A phenylalanine sits in a loop of this bacterial plasmid stabilization system protein, offering a flat, greasy ring to an approaching binder. Around it lies a mixed site of helices, strands and loops.

The target sequence: MKITYTPQAIEDLQRLREFIEIKNPAAAKQIAQQLLMAINRLKTFPQIGLPVREAPTSEYLRDLFINKYTIRYLLKDNNIYILRLWHDKEDRK

The starting binder, an antibody Fv: VH: EVQLQESGTELVKPGASVKISCKASGYTFTNSNMHWVKQRPEQGLEWIGYIHPGRSYVKYNEKFKVKATLTADQSSSTAYMQLNSLTSEDSAVYFCKRDGFWDYDKDYWGQGTTLTVSS VL: DIELTQSPSSLSASLGGKVTITCKASQDIDKWLGWYQHKPGKGPRLLIHYASTLQPGIPSRFRGSGSGRDYSFSISNLEGGDIATYYCLQDSATLTFGGGTKLEIK

Structure prediction before any mutation:
Amino acid sequence: MKITYTPQAIEDLQRLREFIEIKNPAAAKQIAQQLLMAINRLKTFPQIGLPVREAPTSEYLRDLFINKYTIRYLLKDNNIYILRLWHDKEDRK
Amino acid sequence: EVQLQESGTELVKPGASVKISCKASGYTFTNSNMHWVKQRPEQGLEWIGYIHPGRSYVKYNEKFKVKATLTADQSSSTAYMQLNSLTSEDSAVYFCKRDGFWDYDKDYWGQGTTLTVSS
Amino acid sequence: DIELTQSPSSLSASLGGKVTITCKASQDIDKWLGWYQHKPGKGPRLLIHYASTLQPGIPSRFRGSGSGRDYSFSISNLEGGDIATYYCLQDSATLTFGGGTKLEIK
């Protein structure tokens, strides 16, 4: 399956990277590797994330939880669209 | 440090129910799936299901969908598995396992709960 | 559902020797496979993840390899402490275990 990042997801990744690197550069590298590995796993296991109950298309919209981070992605037509990424402290609700 | 503390050994009669607990500490309980695994010497390891405590989402192995009920209490950081209508086939060691497939430093198991079902 | 066929079911080997265990998946799992050591009275211990990556603190005499559907695990310079049952595990949205390999040291 193909993975596509939305512009919002790219901005989210840049924001998270900058925030973590300022506070703990070593942890930033480890977390980046974990996030990338988790996203790459979606190619093989696209349904590993949990359905998002608040979405009208909840069976297509999923959240993958990695440590204190959430990746929201859309699974449609054998494609994976990475929509948003955030840290628990950011309160994306 | 992450710890998963299971309830102790259980001796129960056929037909009864039992509720096994797994208390988690050292991580954010609501953000990870908690798996349950059955071990019998001749059958190896069998996956029962998982619960995501933060979303109250449960997924079962179809083999165990009627036998097992998975719940969690966020306030005590404790996952539970209830086993119903016990038979000798349910005598086993049961493990809780934190989801750790992407975080290799965080793949943790409970110590196991031995359940003996005897008449 | 993914099935894992683990071979052999039991092994007997000498101290200082080498053993190899195989695990075949029913479909391509792209290295998303781990190797576990299990001793009675303890929870399983993860040795290797992503087919070949050693967990921190695991000696390099433990080795994993493979891709696609075919995976192998080896222990070199066997020690008495290696007596255990070894499992391959595929961890997706669900867990799939190989049948296990009981290792004895003679």
């Amino acid at each position: 399956m193909k993975i596509t990042y939305t512009p919002q997801a790219i901005e989210d990744l840049q924001r998270l990277r900058e925030f973590i690197e300022i506070k703990n550069p070593a942890a930033a590298k480890q977390i980046a590797q974990q996030l990338l590995m988790a996203i790459n796993r979606l190619k093989t296991f696209p349904q590993i994330g949990l359905p998002v109950r608040e979405a009208p298309t909840s069976e297509y919209l999923r959240d993958l939880f990695i440590n204190k981070y959430t990746i929201r992605y859309l699974l449609k037509d054998n494609n994976i669209y990475i929509l948003r990424l955030w840290h628990d402290k950011e309160d994306r609700k | 440090e992450v710890q998963l503390q299971e309830s102790g050994t259980e001796l129960v009669k056929p037909g009864a129910s039992v509720k096994i607990s797994c208390k988690a500490s050292g991580y954010t309980f609501t953000n990870s799936n908690m798996h349950w695994v059955k071990q019998r010497p001749e059958q190896g390891l069998e996956w029962i299901g998982y619960i995501h405590p933060g979303r109250s989402y449960v997924k079962y192995n179809e083999k165990f969908k009627v036998k097992a009920t998975l719940t969690a209490d966020q306030s005590s950081s404790t996952a539970y598995m209830q086993l119903n209508s016990l038979t000798s086939e349910d005598s086993a060691v049961y493990f809780c396992k934190r989801d750790g497939f992407w975080d290799y430093d965080k793949d943790y198991w409970g110590q196991g709960t031995t359940l003996t079902v005897s008449s | 559902d993914i099935e894992l066929t683990q071979s052999p079911s039991s092994l007997s080997a000498s101290l200082g020797g080498k053993v190899t265990i195989t695990c075949k998946a029913s479909q391509d799992i792209d290295k998303w496979l781990g190797w576990y050591q299990h001793k009675p009275g303890k929870g399983p211990r993860l040795l290797i993840h992503y087919a070949s990556t050693l967990q921190p603190g695991i000696p390099s005499r433990f080795r994993g390899s493979g891709s696609g559907r075919d995976y192998s695990f080896s222990i070199s310079n066997l020690e008495g402490g290696d007596i255990a049952t070894y499992y391959c595990l595929q961890d997706s949205a669900t867990l799939t275990f190989g049948g296990g390999t009981k290792l004895e040291i003679k």

Numbering runs sequentially along each chain, not by an antibody convention. All structures and outcomes here are a model's predictions, plausible but untested by experiment.

At the start, light-chain Ile2, Ile29 and Trp32 helped surround that ring, the target's Phe45. Heavy-chain His52, Arg55 and Tyr57 lay against the target's Leu50, and Arg55 formed a salt bridge with its Asp63.

The first step put phenylalanine in place of heavy-chain Tyr57, and predicted affinity was essentially unchanged. Either ring rested on the target's Leu50 and Pro51, so the hydroxyl seemed dispensable against these nonpolar residues. The starting design stayed.

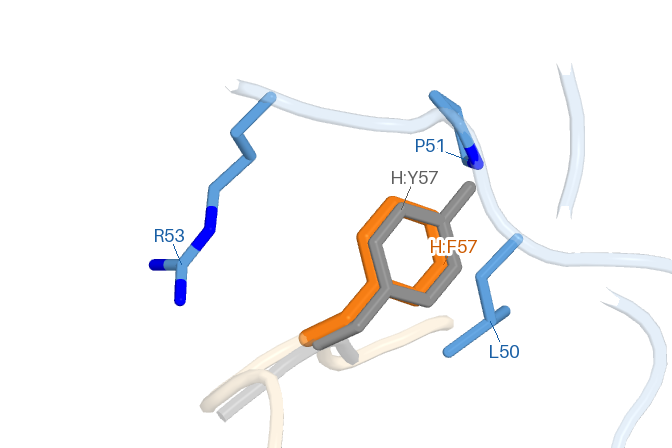
Phenylalanine in place of heavy-chain Tyr57 near the target's Leu50, Pro51 and Arg53, with the old side chain gray, the new one orange and target residues blue. Throughout, dashed lines are the polar contacts of just the one model drawn; some don't hold up in repeat predictions, and the text doesn't count them.

Isoleucine in place of heavy-chain Tyr50 made a poorer predicted binder. It pressed against the target's Leu50, which tyrosine had only grazed, but the pose shifted and heavy-chain Asn31 lost its hydrogen bond to the target's Asp88. The closer local fit may have come at the expense of the overall seating.

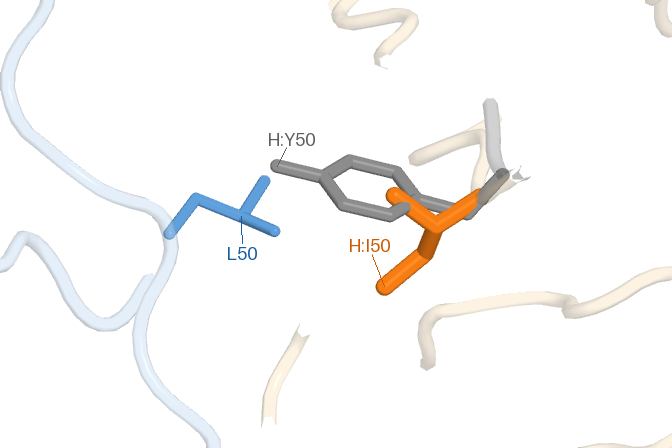
Isoleucine in place of heavy-chain Tyr50 by the target's Leu50, with the old binder laid onto the new pose.

With proline in place of light-chain Thr94, predicted affinity increased. Neither residue made steady contact with the target, but proline restricts the backbone and may have reshaped CDR-L3. Light-chain Ser92 gained a hydrogen bond to the target's Arg41, while Asp91 of that chain lost its backbone bond to the same arginine, and light-chain contacts with the target's Thr44 and Phe45 thinned. This became the best design so far.

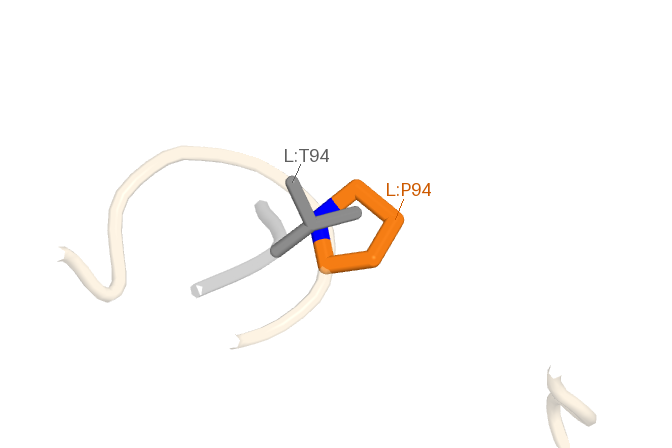
Proline in place of light-chain Thr94, with no target residue close enough to draw.

Next came phenylalanine in place of heavy-chain Tyr57 together with glycine in place of light-chain Asp28, and predicted affinity decreased. The ring kept the target's Leu50 but lost Pro51, while light-chain position 28 remained at the fringe of the target's Thr44 and Phe45. Since phenylalanine alone had been harmless, a loop loosened by glycine is a possible culprit.

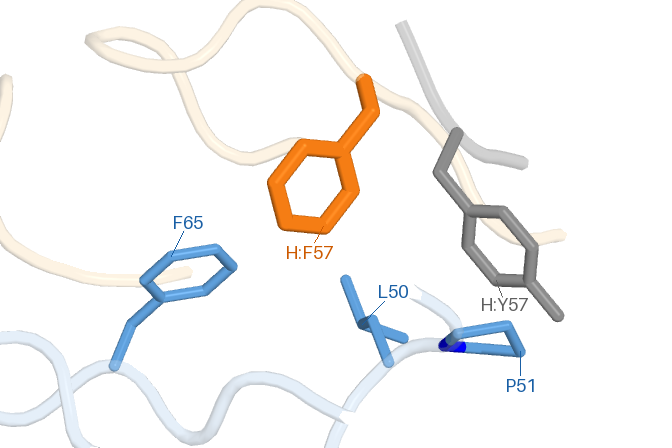
Phenylalanine in place of heavy-chain Tyr57 near the target's Leu50, Pro51 and Phe65.

Phenylalanine in place of heavy-chain Arg55, isoleucine in place of heavy-chain Tyr57 and glutamine in place of light-chain Asp91 gave a far poorer predicted binder. It could not be placed on the target with confidence. Arg55 had paired with the target's Asp63, and Asp91 with its Arg41, so removing two salt bridges at once was a plausible cause.

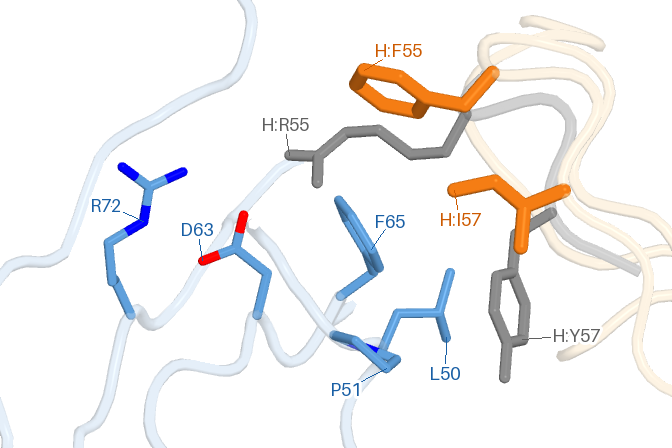
Phenylalanine and isoleucine in place of heavy-chain Arg55 and Tyr57, laid onto the earlier pose near the target's Leu50, Pro51, Asp63, Phe65 and Arg72.

Predicted affinity decreased sharply with leucine in place of heavy-chain Asn33 and isoleucine in place of heavy-chain Trp102. Leucine settled against the target's Leu50, while heavy-chain Arg55 lost its contact there. Isoleucine kept the tryptophan's contacts with the target's Ala38, Arg41 and Ile66 but missed Leu64. These modest changes hardly account for so large a drop.

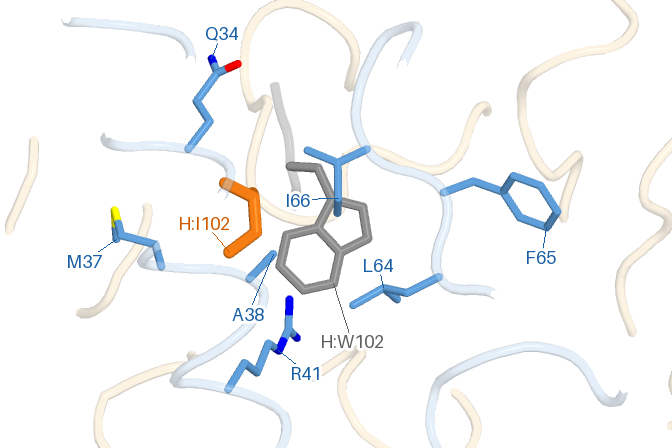
Isoleucine in place of heavy-chain Trp102 among the target's Ala38, Arg41, Leu64 and Ile66.

The following step put glutamine in place of heavy-chain Asn31, glycine in place of heavy-chain Asn33 and aspartate in place of light-chain Ser92. The result was a much poorer predicted binder, with no reliable pose. Both asparagines had only skimmed the target, whereas the serine had bonded to its Arg41 and touched Phe45. A charge beside that ring might be unwelcome, though no mutation was tested separately.

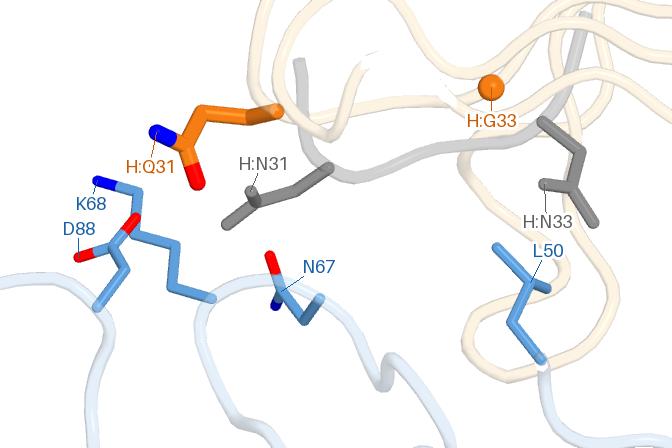
Glutamine and glycine in place of heavy-chain Asn31 and Asn33, laid onto the earlier pose near the target's Leu50, Asn67, Lys68 and Asp88.

Histidine in place of heavy-chain Gly100, glycine in place of heavy-chain Trp102 and threonine in place of heavy-chain Asp103 made a better predicted binder. Threonine leaned on the target's Gln34, which aspartate had merely brushed. Yet histidine made no lasting contact, the tryptophan's broad footprint vanished, and heavy-chain Phe101 left the target's Arg41. The contacts explain little of the gain, so perhaps CDR-H3 adopted an easier shape. All three mutations entered the best design so far.

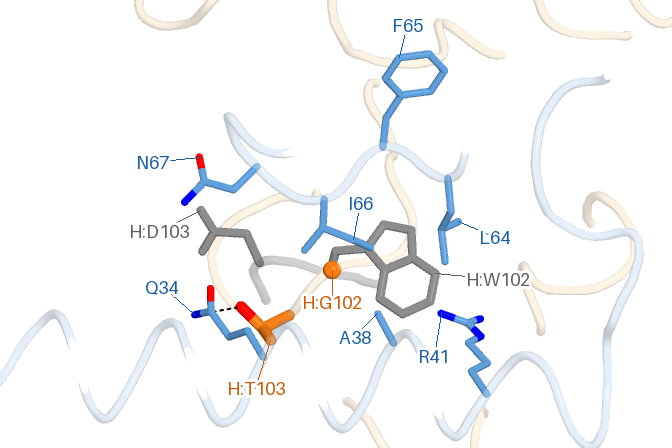
Glycine and threonine in place of heavy-chain Trp102 and Asp103 near the target's Gln34, Arg41, Ile66 and Asn67.

Predicted affinity decreased with methionine in place of heavy-chain His100, leucine in place of light-chain Trp32 and valine in place of light-chain Ala93. Methionine and valine contributed little or no contact. Tryptophan had spanned the target's Met37, Arg41 and Phe45, while the smaller leucine traded Met37 for Thr44. Light-chain Tyr50 also lost the target's Met37, and light-chain Ser92 its bond to Arg41, suggesting that the broad ring had helped hold this patch together.

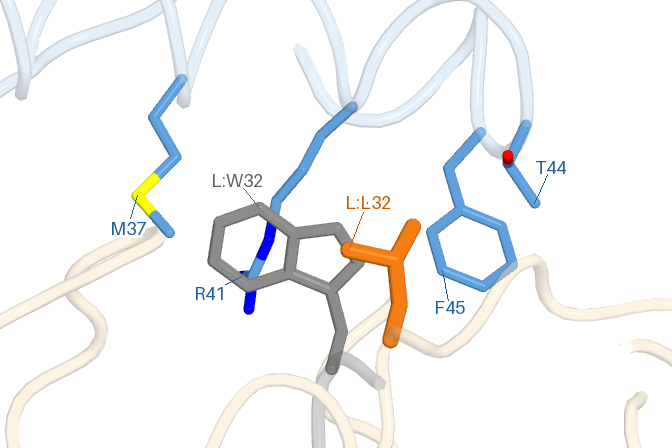
Leucine in place of light-chain Trp32 by the target's Met37, Arg41, Thr44 and Phe45.

Tryptophan in place of heavy-chain Tyr50, valine in place of light-chain Ile29 and asparagine in place of light-chain Tyr50 produced a far poorer predicted binder. Tryptophan and valine maintained the contacts with the target's Leu50 and Phe45, respectively. The short, polar asparagine scarcely reached the target's Met37, on which tyrosine had rested. That was the most visible loss, though not necessarily the whole cause.

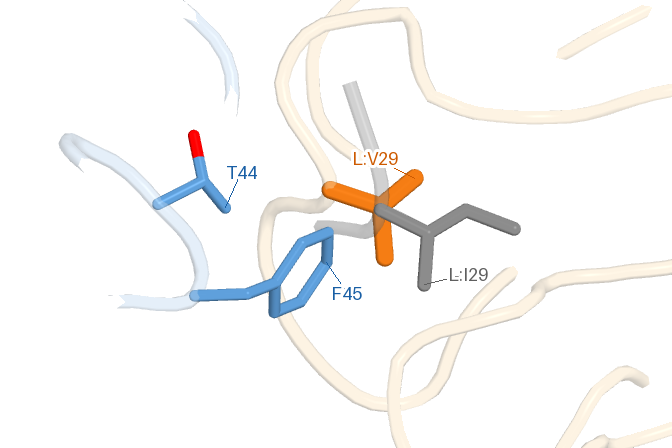
Valine in place of light-chain Ile29 beside the target's Thr44 and Phe45.

With asparagine in place of heavy-chain Arg55 as the only mutation, predicted affinity decreased steeply. Arginine had lain along the target's Leu50 and Phe65 and paired with Asp63, despite the like charge of the target's Arg72 nearby. Asparagine retained only a glancing touch on Leu50, and the pose shifted. This pointed to a need for length and positive charge.

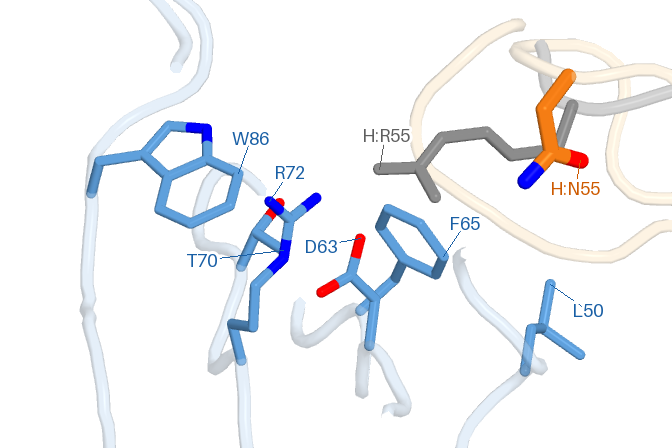
Asparagine in place of heavy-chain Arg55 near the target's Leu50, Asp63, Phe65 and Arg72.

A poorer predicted binder came from threonine in place of heavy-chain Asn33, aspartate in place of heavy-chain Thr103 and serine in place of light-chain Asp30. The new threonine stayed peripheral, and serine preserved the hydrogen bond to the target's Thr44. Aspartate gave up the snug contact with the target's Gln34, a possible reason for the decline, although heavy-chain Phe101 regained the target's Arg41.

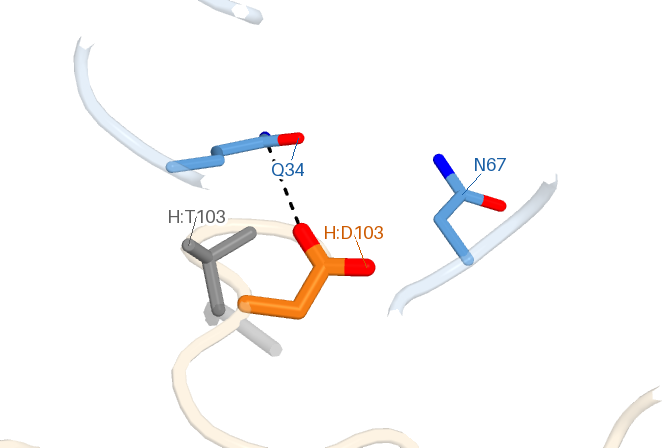
Aspartate in place of heavy-chain Thr103 near the target's Gln34 and Asn67.

Phenylalanine in place of heavy-chain Tyr57, this time with isoleucine in place of heavy-chain Thr103, increased predicted affinity. The ring's contacts were unchanged, making isoleucine the likelier contributor. Its larger nonpolar side chain covered Gln33, Gln34 and Met37 on the target's helix, and a backbone hydrogen bond formed with Gln34. Heavy-chain Tyr104 gained a hydrogen bond to the target's Gln33, while heavy-chain Phe101 exchanged the target's Ile48 for Asn67. Both mutations joined the best design so far.

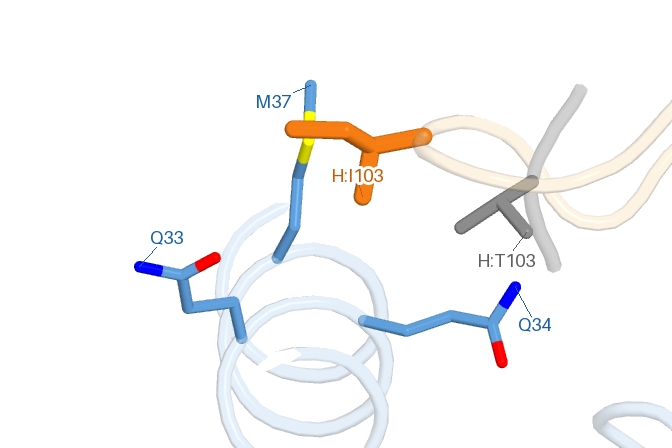
Isoleucine in place of heavy-chain Thr103 by the target's Gln33, Gln34 and Met37.

Glutamine in place of heavy-chain Arg55 and phenylalanine in place of heavy-chain Tyr104 made a much poorer predicted binder. Glutamine still reached the target's Leu50 and Phe65 but could form no salt bridge with Asp63. Phenylalanine stayed on the target's helix but lacked the hydroxyl to bond with Gln33. The pose shifted, as it had with asparagine at heavy-chain position 55, again implicating the missing charge.

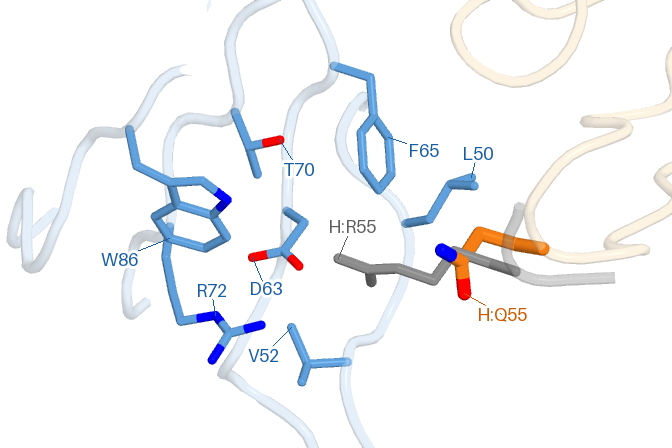
Glutamine in place of heavy-chain Arg55 near the target's Leu50, Asp63, Phe65 and Arg72.

Predicted affinity decreased greatly with alanine in place of heavy-chain Phe101, lysine in place of light-chain Ile29 and glutamate in place of light-chain Asp30. The antibody took a different pose, with alanine against the target's Arg84 instead of Ile66 and Asn67. The two light-chain positions lost their hold on the target's Phase45-bearing loop and neighbouring Thr44. Shrinking one hydrophobic anchor and charging another probably removed too much support.

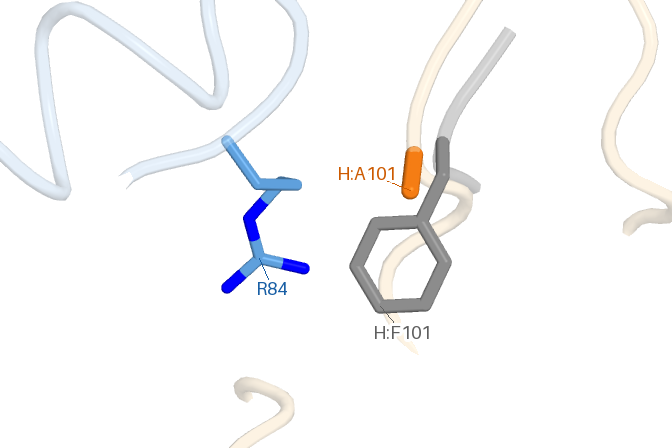
Alanine in place of heavy-chain Phe101 near the target's Arg84, with the old binder laid onto the new pose.

Threonine in place of light-chain Asp30 yielded a poorer predicted binder. It still touched the target's Thr44, but the hydrogen bond was gone. Heavy-chain contacts rearranged too: Asn31 and Phe101 let go of the target's Asn67, while Asp105 bonded to it and to the target's Gln34. The lost bond to Thr44 may have helped keep the antibody seated.

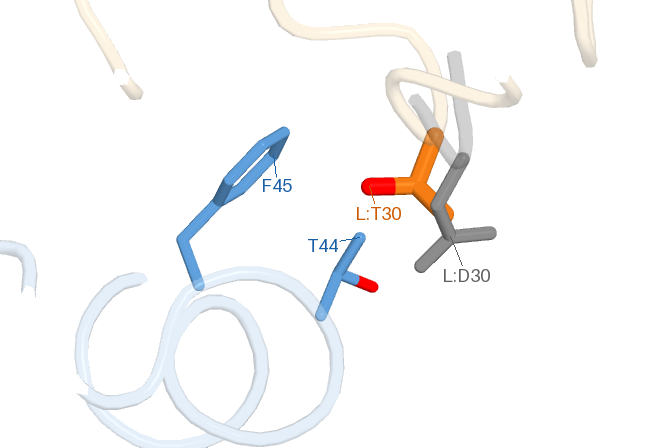
Threonine in place of light-chain Asp30 beside the target's Thr44 and Phe45.

The best design overall carried heavy-chain Phe57, His100, Gly102 and Ile103 with light-chain Pro94. It was a far better predicted binder than the start, with a confidently modelled interface.

Its sequence: VH: EVQLQESGTELVKPGASVKISCKASGYTFTNSNMHWVKQRPEQGLEWIGYIHPGRSFVKYNEKFKVKATLTADQSSSTAYMQLNSLTSEDSAVYFCKRDHFGIYDKDYWGQGTTLTVSS VL: DIELTQSPSSLSASLGGKVTITCKASQDIDKWLGWYQHKPGKGPRLLIHYASTLQPGIPSRFRGSGSGRDYSFSISNLEGGDIATYYCLQDSAPLTFGGGTKLEIK

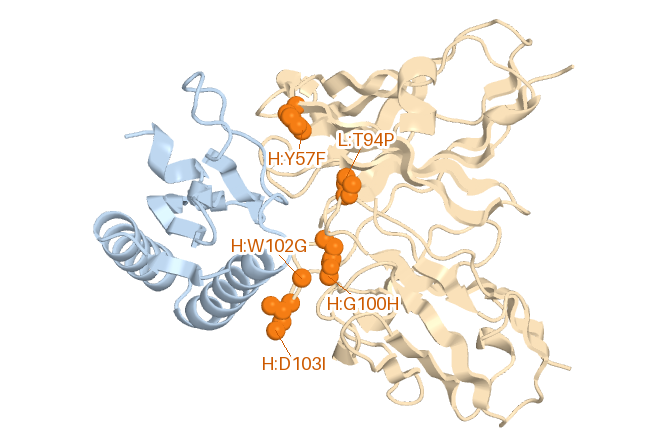
The whole final complex, with the target pale blue, the binder pale orange and side chains that differ from the start as orange spheres.

For this target, the predictions favor a long, positive side chain at heavy-chain position 55, crossing the target's Leu50 and Phe65 to reach Asp63. Nearby they favor tyrosine at heavy-chain 50 and accept tyrosine or phenylalanine at 57. With less certainty, because these mutations came in groups, they favor an aromatic at heavy-chain 101, a branched hydrophobe at 103 against the target's Gln34 and Met37, and tyrosine at 104 bonding to its Gln33. Bulk at heavy-chain 102 appears unnecessary.

In the light chain, they favor nonpolar Ile29 and Trp32 around the target's Phe45, Tyr50 on its Met37, and Asp30 bonding to its Thr44. They also favor Asp91 and Ser92 as partners for the target's Arg41, with Pro94 just beyond them. They argue against neutralizing the salt bridges, adding charge against the target's Phe45, or shrinking the rings that cover its Met37.